Researcher: The surface this minibinder covers is a patch of strands and loops, edged by a short helical stretch, on a ubiquitin-like domain-containing protein from Pentapetalae.

The target sequence is: MVRIHVKHGEGSEQKEFLYDCASTSPIDEIATEISRISNLQTKIDRLILELEPRLELLHGDAKAASLLRALSEAKSYASKDQVVYNKPLSYHVLRNHIQALERELKAVSEFQELLGGIEFGGEDSSRLCWAGKVLDGSKRLCDYIGSNEKTKIVIKLQSTDSCPA

The starting binder is: SWMRRYEAVLREIEGMSPKQRARRLEAFHAQVVAQMRKEGELNYELEELAERSMALVERYRAQ

Predicted starting complex, target first:
Amino acid sequence: MVRIHVKHGEGSEQKEFLYDCASTSPIDEIATEISRISNLQTKIDRLILELEPRLELLHGDAKAASLLRALSEAKSYASKDQVVYNKPLSYHVLRNHIQALERELKAVSEFQELLGGIEFGGEDSSRLCWAGKVLDGSKRLCDYIGSNEKTKIVIKLQSTDSCPA
Amino acid sequence: SWMRRYEAVLREIEGMSPKQRARRLEAFHAQVVAQMRKEGELNYELEELAERSMALVERYRAQ
């Protein structure tokens, strides 16, 4: 399988992960899956920012401790350090972490209003950029990189206003 | 090195029109992409040079 090092954003807030796919995969399918993974990774980062400071104020609360544990597990899995460990992210595993966090949030009355307030809109108009070019969604990955399944590439996930059409 | 080849292209285009600069840089970009496909392994220098050269192509086309 081709290994894609996905990058989204700039600087210290740049999101990164690995994604594996066949060289014959349609570009539009890759774009959909990569965007879904990136959106969930971002949602976990937002939950970390909102919850960690507040959880430090709830000493001794067993439900707050359970939420913090679920948050730590999600943080560890969704970390861009998984690129260093050569581990791709799974959409389904990310979604399971999000669901566990949502269940734990319902159990902590101080945070129940956060369940609907931490929404992150998908970047439905996001584009895949490789070698400075926007990839055509109607083509296959092999149309750009060839059929070598051992190929490793960098793809940037960008909003449509950041890449040429 | 590929970086030296890029720097040589930048010097070569100093006397060219924006349209000619874009054409020359696009040719360089095509050479970089061909090398990337040949290697298959991740080469961050080539990835960076492909991005830089295409950014300049777009910049000069806009002039």

How do they meet?

Modeller: All structures and binding effects here are model predictions, and experiments might show otherwise. The binder's second helix lies against the target's Trp130, Ala131, Lys133 and Ile145. The following loop runs along the target strand from Lys152 to Val154, and the third helix covers target Ala131 to Lys133, Val154 and Lys156. Each variant is built on, and compared with, the best design so far, the incumbent.

Researcher: What does Lys38Arg do in the binder's second helix, where the lysine has no lasting target contact?

Modeller: It is predicted to be neutral. Arginine keeps the charge and likewise finds no steady partner. The starting design stays.

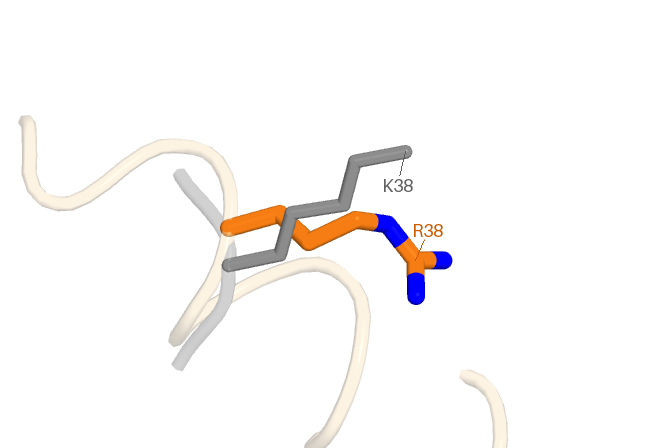
Lys38Arg, with the old side chain gray and the new one orange; target residues, blue in close-ups, are too distant to appear here. Throughout, dashed lines are the polar contacts of just the one model drawn; only those that persist from model to model count as bonds in the text.

Researcher: Glu51, in the third helix, forms a salt bridge with target Lys156. What about Glu51Trp?

Modeller: The substitution is predicted to be harmless, but is not kept. Tryptophan rests against target Cys129, Ala131, Gly132 and Lys156, and this broader packing may offset the lost charge pair.

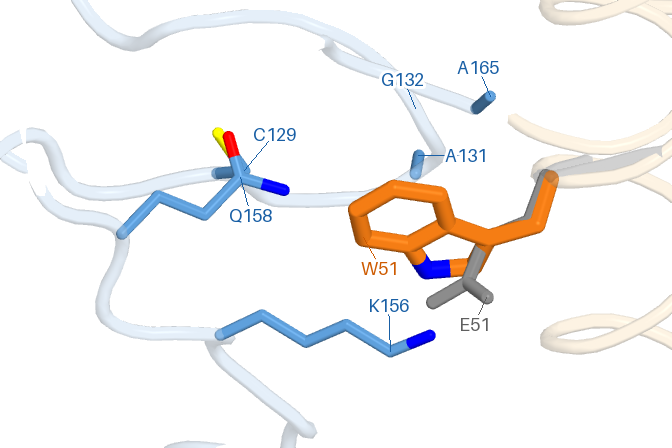
Glu51Trp among target Cys129, Ala131, Gly132 and Lys156.

Researcher: And Ile13Val, at a first-helix position away from the interface?

Modeller: Binding is predicted to be unchanged, so Ile13 stays. Valine makes no steady contact either. Elsewhere, binder Tyr44 meets target His5 and binder Glu47 hydrogen-bonds to the target's Val154 backbone, while binder Val33 leaves target Trp130.

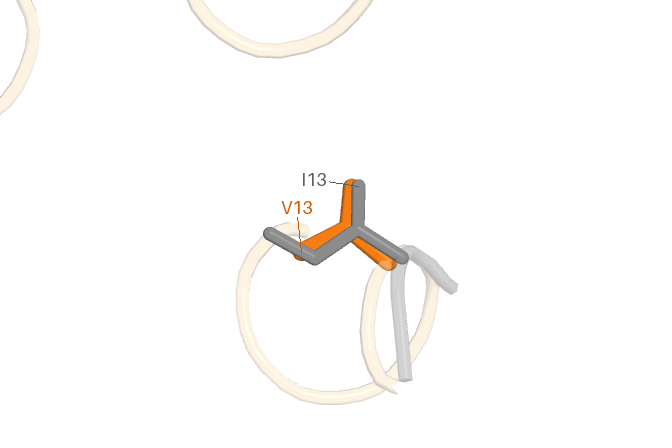
Ile13Val, with no target residue near enough to draw.

Researcher: Loop residue Glu41 only grazes target Lys152. How does Glu41Asp fare?

Modeller: It is predicted to improve binding, and this variant becomes the incumbent. Aspartate forms a salt bridge with that lysine, probably because the shorter side chain places its charge better. Binder Glu47 also gains a hydrogen bond to the target's Val154 backbone.

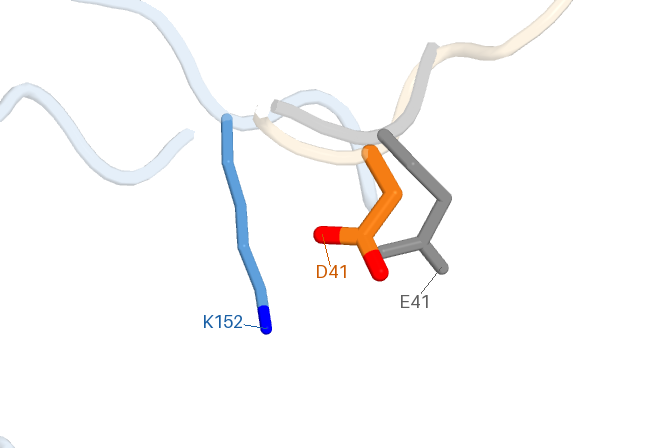
Glu41Asp beside target Lys152.

Researcher: Val33, in the second helix, leans on target Trp130. What happens with Val33Asp?

Modeller: That is predicted to be severely deleterious, and no reliable bound arrangement emerges. A likely cause is the cost of stripping water from a carboxylate beside an aromatic ring.

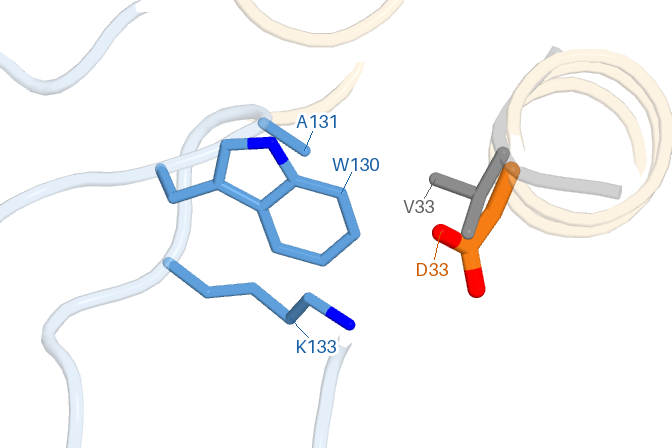
Val33Asp with target Trp130, Ala131 and Lys133.

Researcher: One turn along, Met36 also contacts target Trp130. What about Met36Trp?

Modeller: It is predicted to destabilize the complex greatly. The binder cannot be placed with confidence, so I can only infer that a rigid, bulky ring fits poorly where flexible methionine sat.

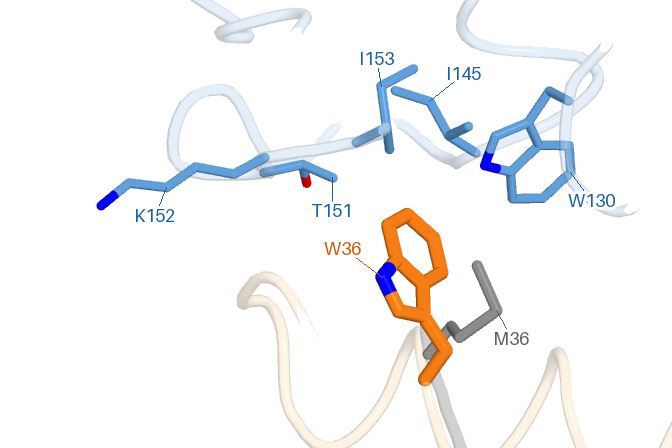
Met36Trp with target Trp130, Ile145 and Thr151 to Ile153.

Researcher: And Met54Asp, where the third helix lies over target Gly132 and Lys133?

Modeller: This is predicted to impair binding. Aspartate still touches both residues and even adds a salt bridge to the lysine. That pairing apparently fails to replace methionine's nonpolar surface.

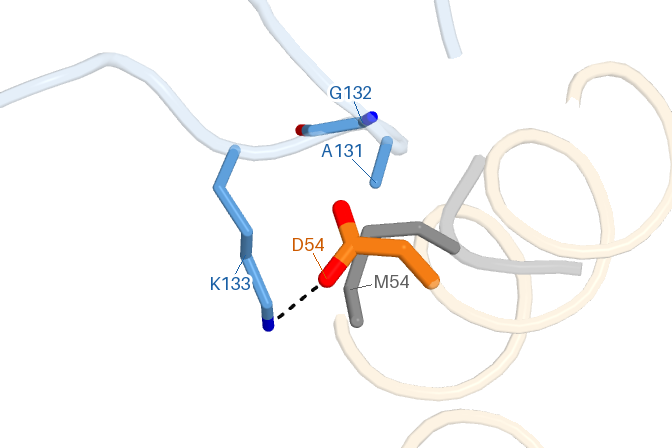
Met54Asp beside target Ala131, Gly132 and Lys133.

Researcher: Glu47, in the third helix, sits against target Val154 and hydrogen-bonds to its backbone. What does Glu47Val do?

Modeller: It is predicted to be beneficial, and Val47 joins Asp41 in the incumbent. The hydrogen bond goes while the packing remains, which suggests that the target's valine prefers a nonpolar neighbor to a charged one.

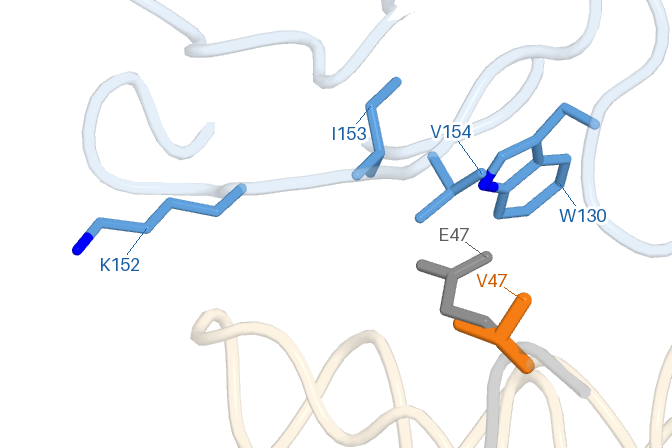
Glu47Val with target Trp130, Lys152, Ile153 and Val154.

Researcher: Ala50, on the same helix, nestles against target Ala131. How about Ala50Asp?

Modeller: The change is predicted to be very harmful, leaving no trustworthy pose. There is probably too little room, and too little water, for a larger, charged group against this target loop.

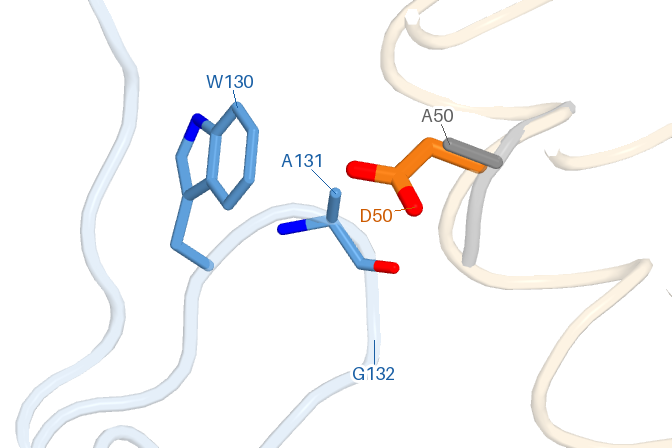
Ala50Asp, laid onto the earlier design's pose, with target Trp130, Ala131 and Gly132.

Researcher: Returning to Glu51 and its salt bridge with target Lys156, what does Glu51Asn give?

Modeller: Asparagine is predicted to impair binding. It hydrogen-bonds to the target's Gly132 backbone, but that seems a poorer replacement for the salt bridge than tryptophan's broad packing.

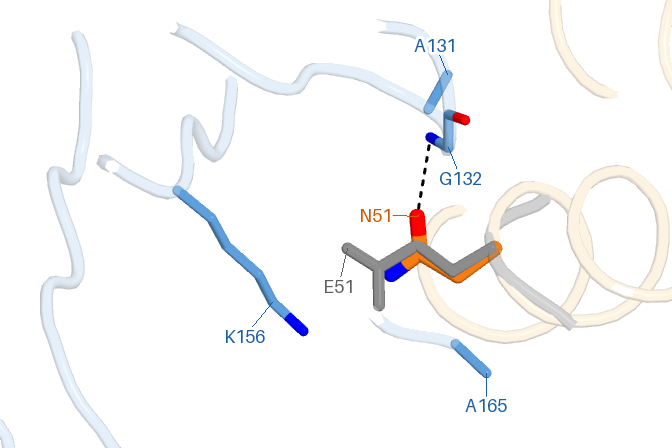
Glu51Asn near target Ala131, Gly132, Lys156 and Ala165.

Researcher: What if the valine against target Trp130 becomes aromatic, with Val33Trp?

Modeller: That is predicted to be neutral, so the incumbent stands. The ring contacts target Trp130, Ala131, Lys133 and Tyr144 and hydrogen-bonds to the Ala131 backbone, but the binder shifts. Its Leu42 reaches target Trp130, and its Tyr44 bonds to the target's Lys152 backbone. Meanwhile binder Gly40 and Asp41 lose their bonds to that lysine, and binder Arg37 loses its hydrogen bond to the target's Tyr144 backbone and approaches the like-charged target Lys133. Gains and losses plausibly cancel.

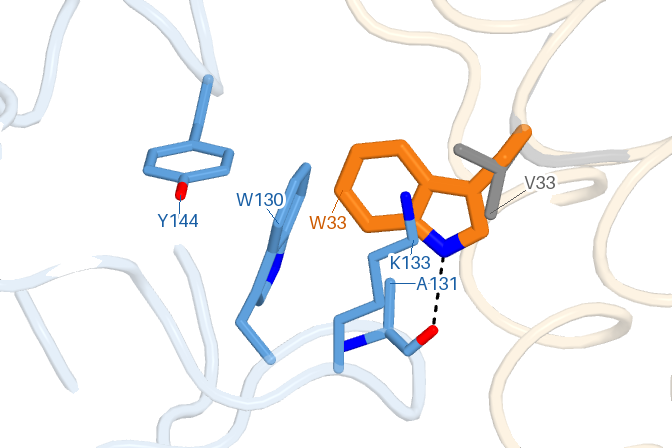
Val33Trp, with the old binder laid onto the new pose, beside target Trp130, Ala131, Lys133 and Tyr144.

Researcher: Glu58, late in the third helix, just brushes target Gly132. What about Glu58Asp?

Modeller: It is predicted to be harmless, and is not carried forward. Aspartate has no steady partner, and binder Arg37 loses its hydrogen bond to the target's Tyr144 backbone. Position 58 appears peripheral.

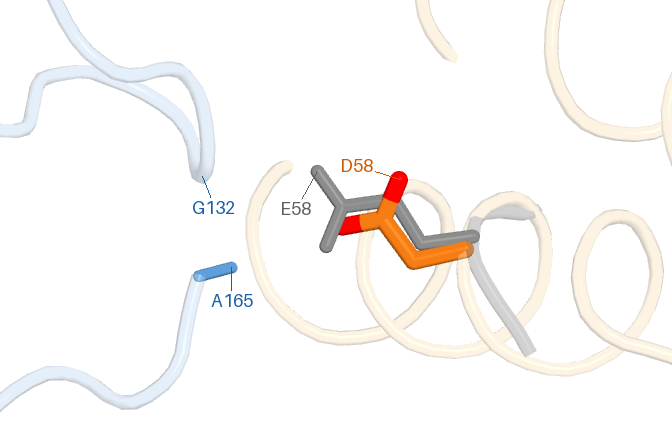
Glu58Asp with target Gly132 and Ala165.

Researcher: How does Glu51Gln compare with the glutamate that pairs with target Lys156?

Modeller: Glutamine is predicted to be deleterious. It only skims target Ala131, Gly132 and Lys156. Since it is nearly the same size as glutamate, the likely problem is losing the charge without gaining packing.

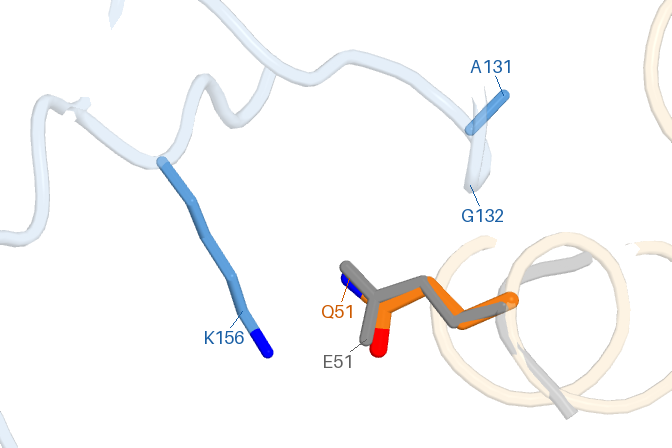
Glu51Gln near target Ala131, Gly132 and Lys156.

Researcher: Leu42, in the loop, lies along target Lys152, Ile153 and Val154. What follows from Leu42Lys?

Modeller: It is predicted to destabilize the complex. The new lysine makes only glancing contact with target Lys152. Binder Asp41 trades its salt bridge for hydrogen bonds to target Trp130 and the Lys152 backbone, plus contact with Ile153, while binder Gly40 and Tyr44 lose their hydrogen bonds to target Lys152 and His5, respectively. Leucine probably anchors the loop through nonpolar packing.

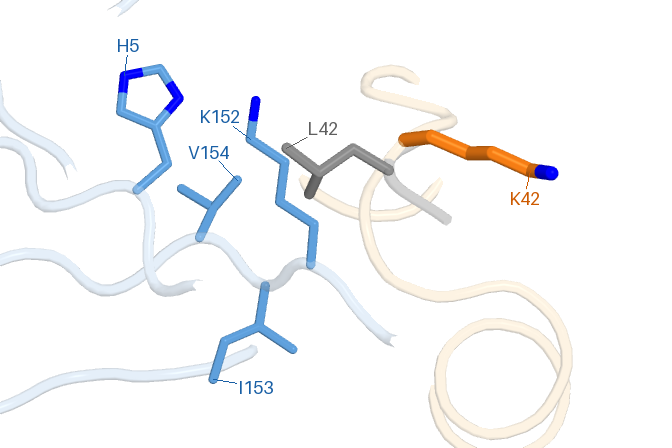
Leu42Lys with target His5, Lys152, Ile153 and Val154.

Researcher: In the incumbent, Met36 touches target Trp130 only lightly. What does Met36Leu do?

Modeller: It is predicted to impair binding severely. Leucine grazes target Ala131, binder Asp41 loses its salt bridge, and binder Val47 comes away from target Val154. Methionine's light contact hardly explains so large an effect, though the leucine and tryptophan results together suggest that its slender, unbranched shape helps the binder settle.

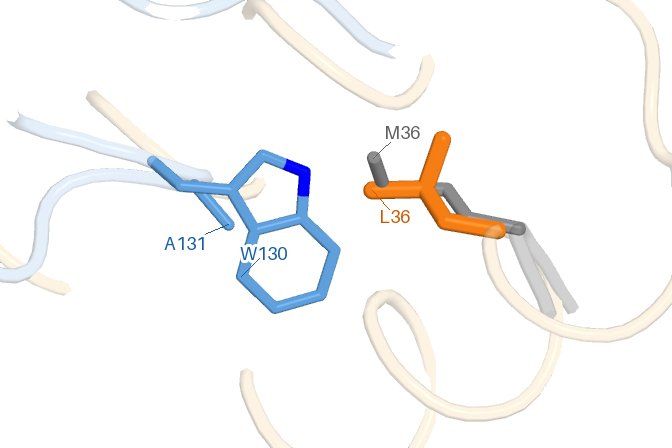
Met36Leu beside target Trp130 and Ala131.

Researcher: And Val47Ile, where the binder's valine rests on target Val154?

Modeller: Isoleucine is predicted to be helpful, and this variant becomes the incumbent. It keeps that contact, while binder Leu42 leaves target Val154 and binder Tyr44 loses its hydrogen bond to target His5. The extra carbon may fill the space better, but the contacts alone do not explain the gain.

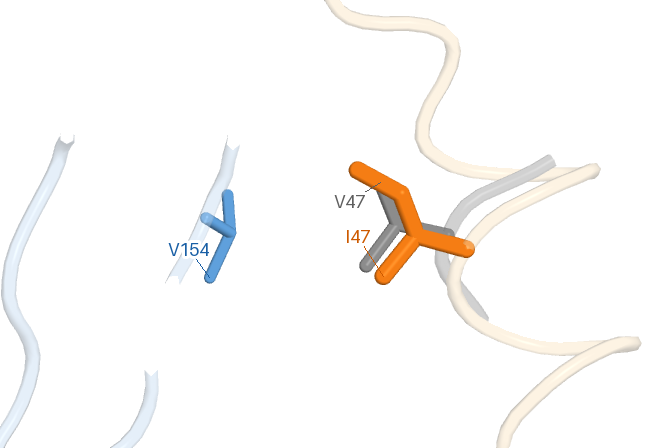
Val47Ile against target Val154.

Researcher: Which design is best overall?

Modeller: The one carrying Glu41Asp and Glu47Ile, the latter reached by way of valine. Together they are predicted to improve binding greatly over the start, with a confidently modelled interface.

Its sequence is: SWMRRYEAVLREIEGMSPKQRARRLEAFHAQVVAQMRKEGDLNYELIELAERSMALVERYRAQ

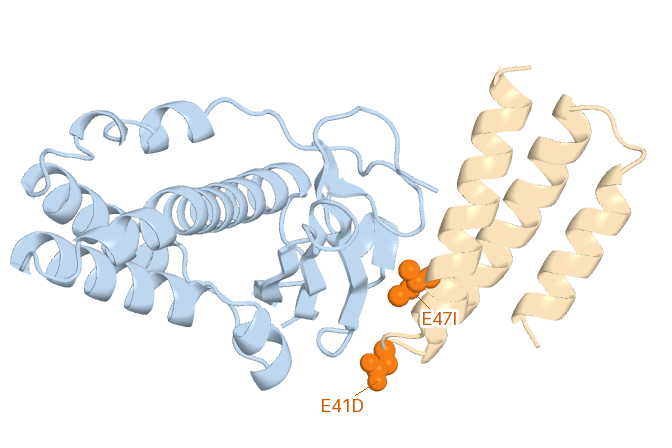
The final complex, with the target pale blue, the binder pale orange and side chains that differ from the start as orange spheres.

Researcher: So what does this target want from a binder?

Modeller: The predictions favor nonpolar packing flanked by well-placed acids. On the binder, that means Val33 and Met36 against target Trp130, Leu42 along the target strand, Ile47 on target Val154, small Ala50 against target Ala131, and Met54 over target Gly132 and Lys133. Binder Asp41 and Glu51 pair with target Lys152 and Lys156. Binder His29, Arg37 and Gly40 add hydrogen bonds to the target backbone, though no variant tests them.

The predictions disfavor aspartate at binder positions 33, 50 and 54, lysine at 42, leucine or tryptophan at 36, and neutral amides at 51. Tryptophan is tolerated at 33 and 51 without a predicted gain. A new salt bridge is favored where it adds to the nonpolar packing, as at 41, and disfavored where it costs a nonpolar side chain, as at 54.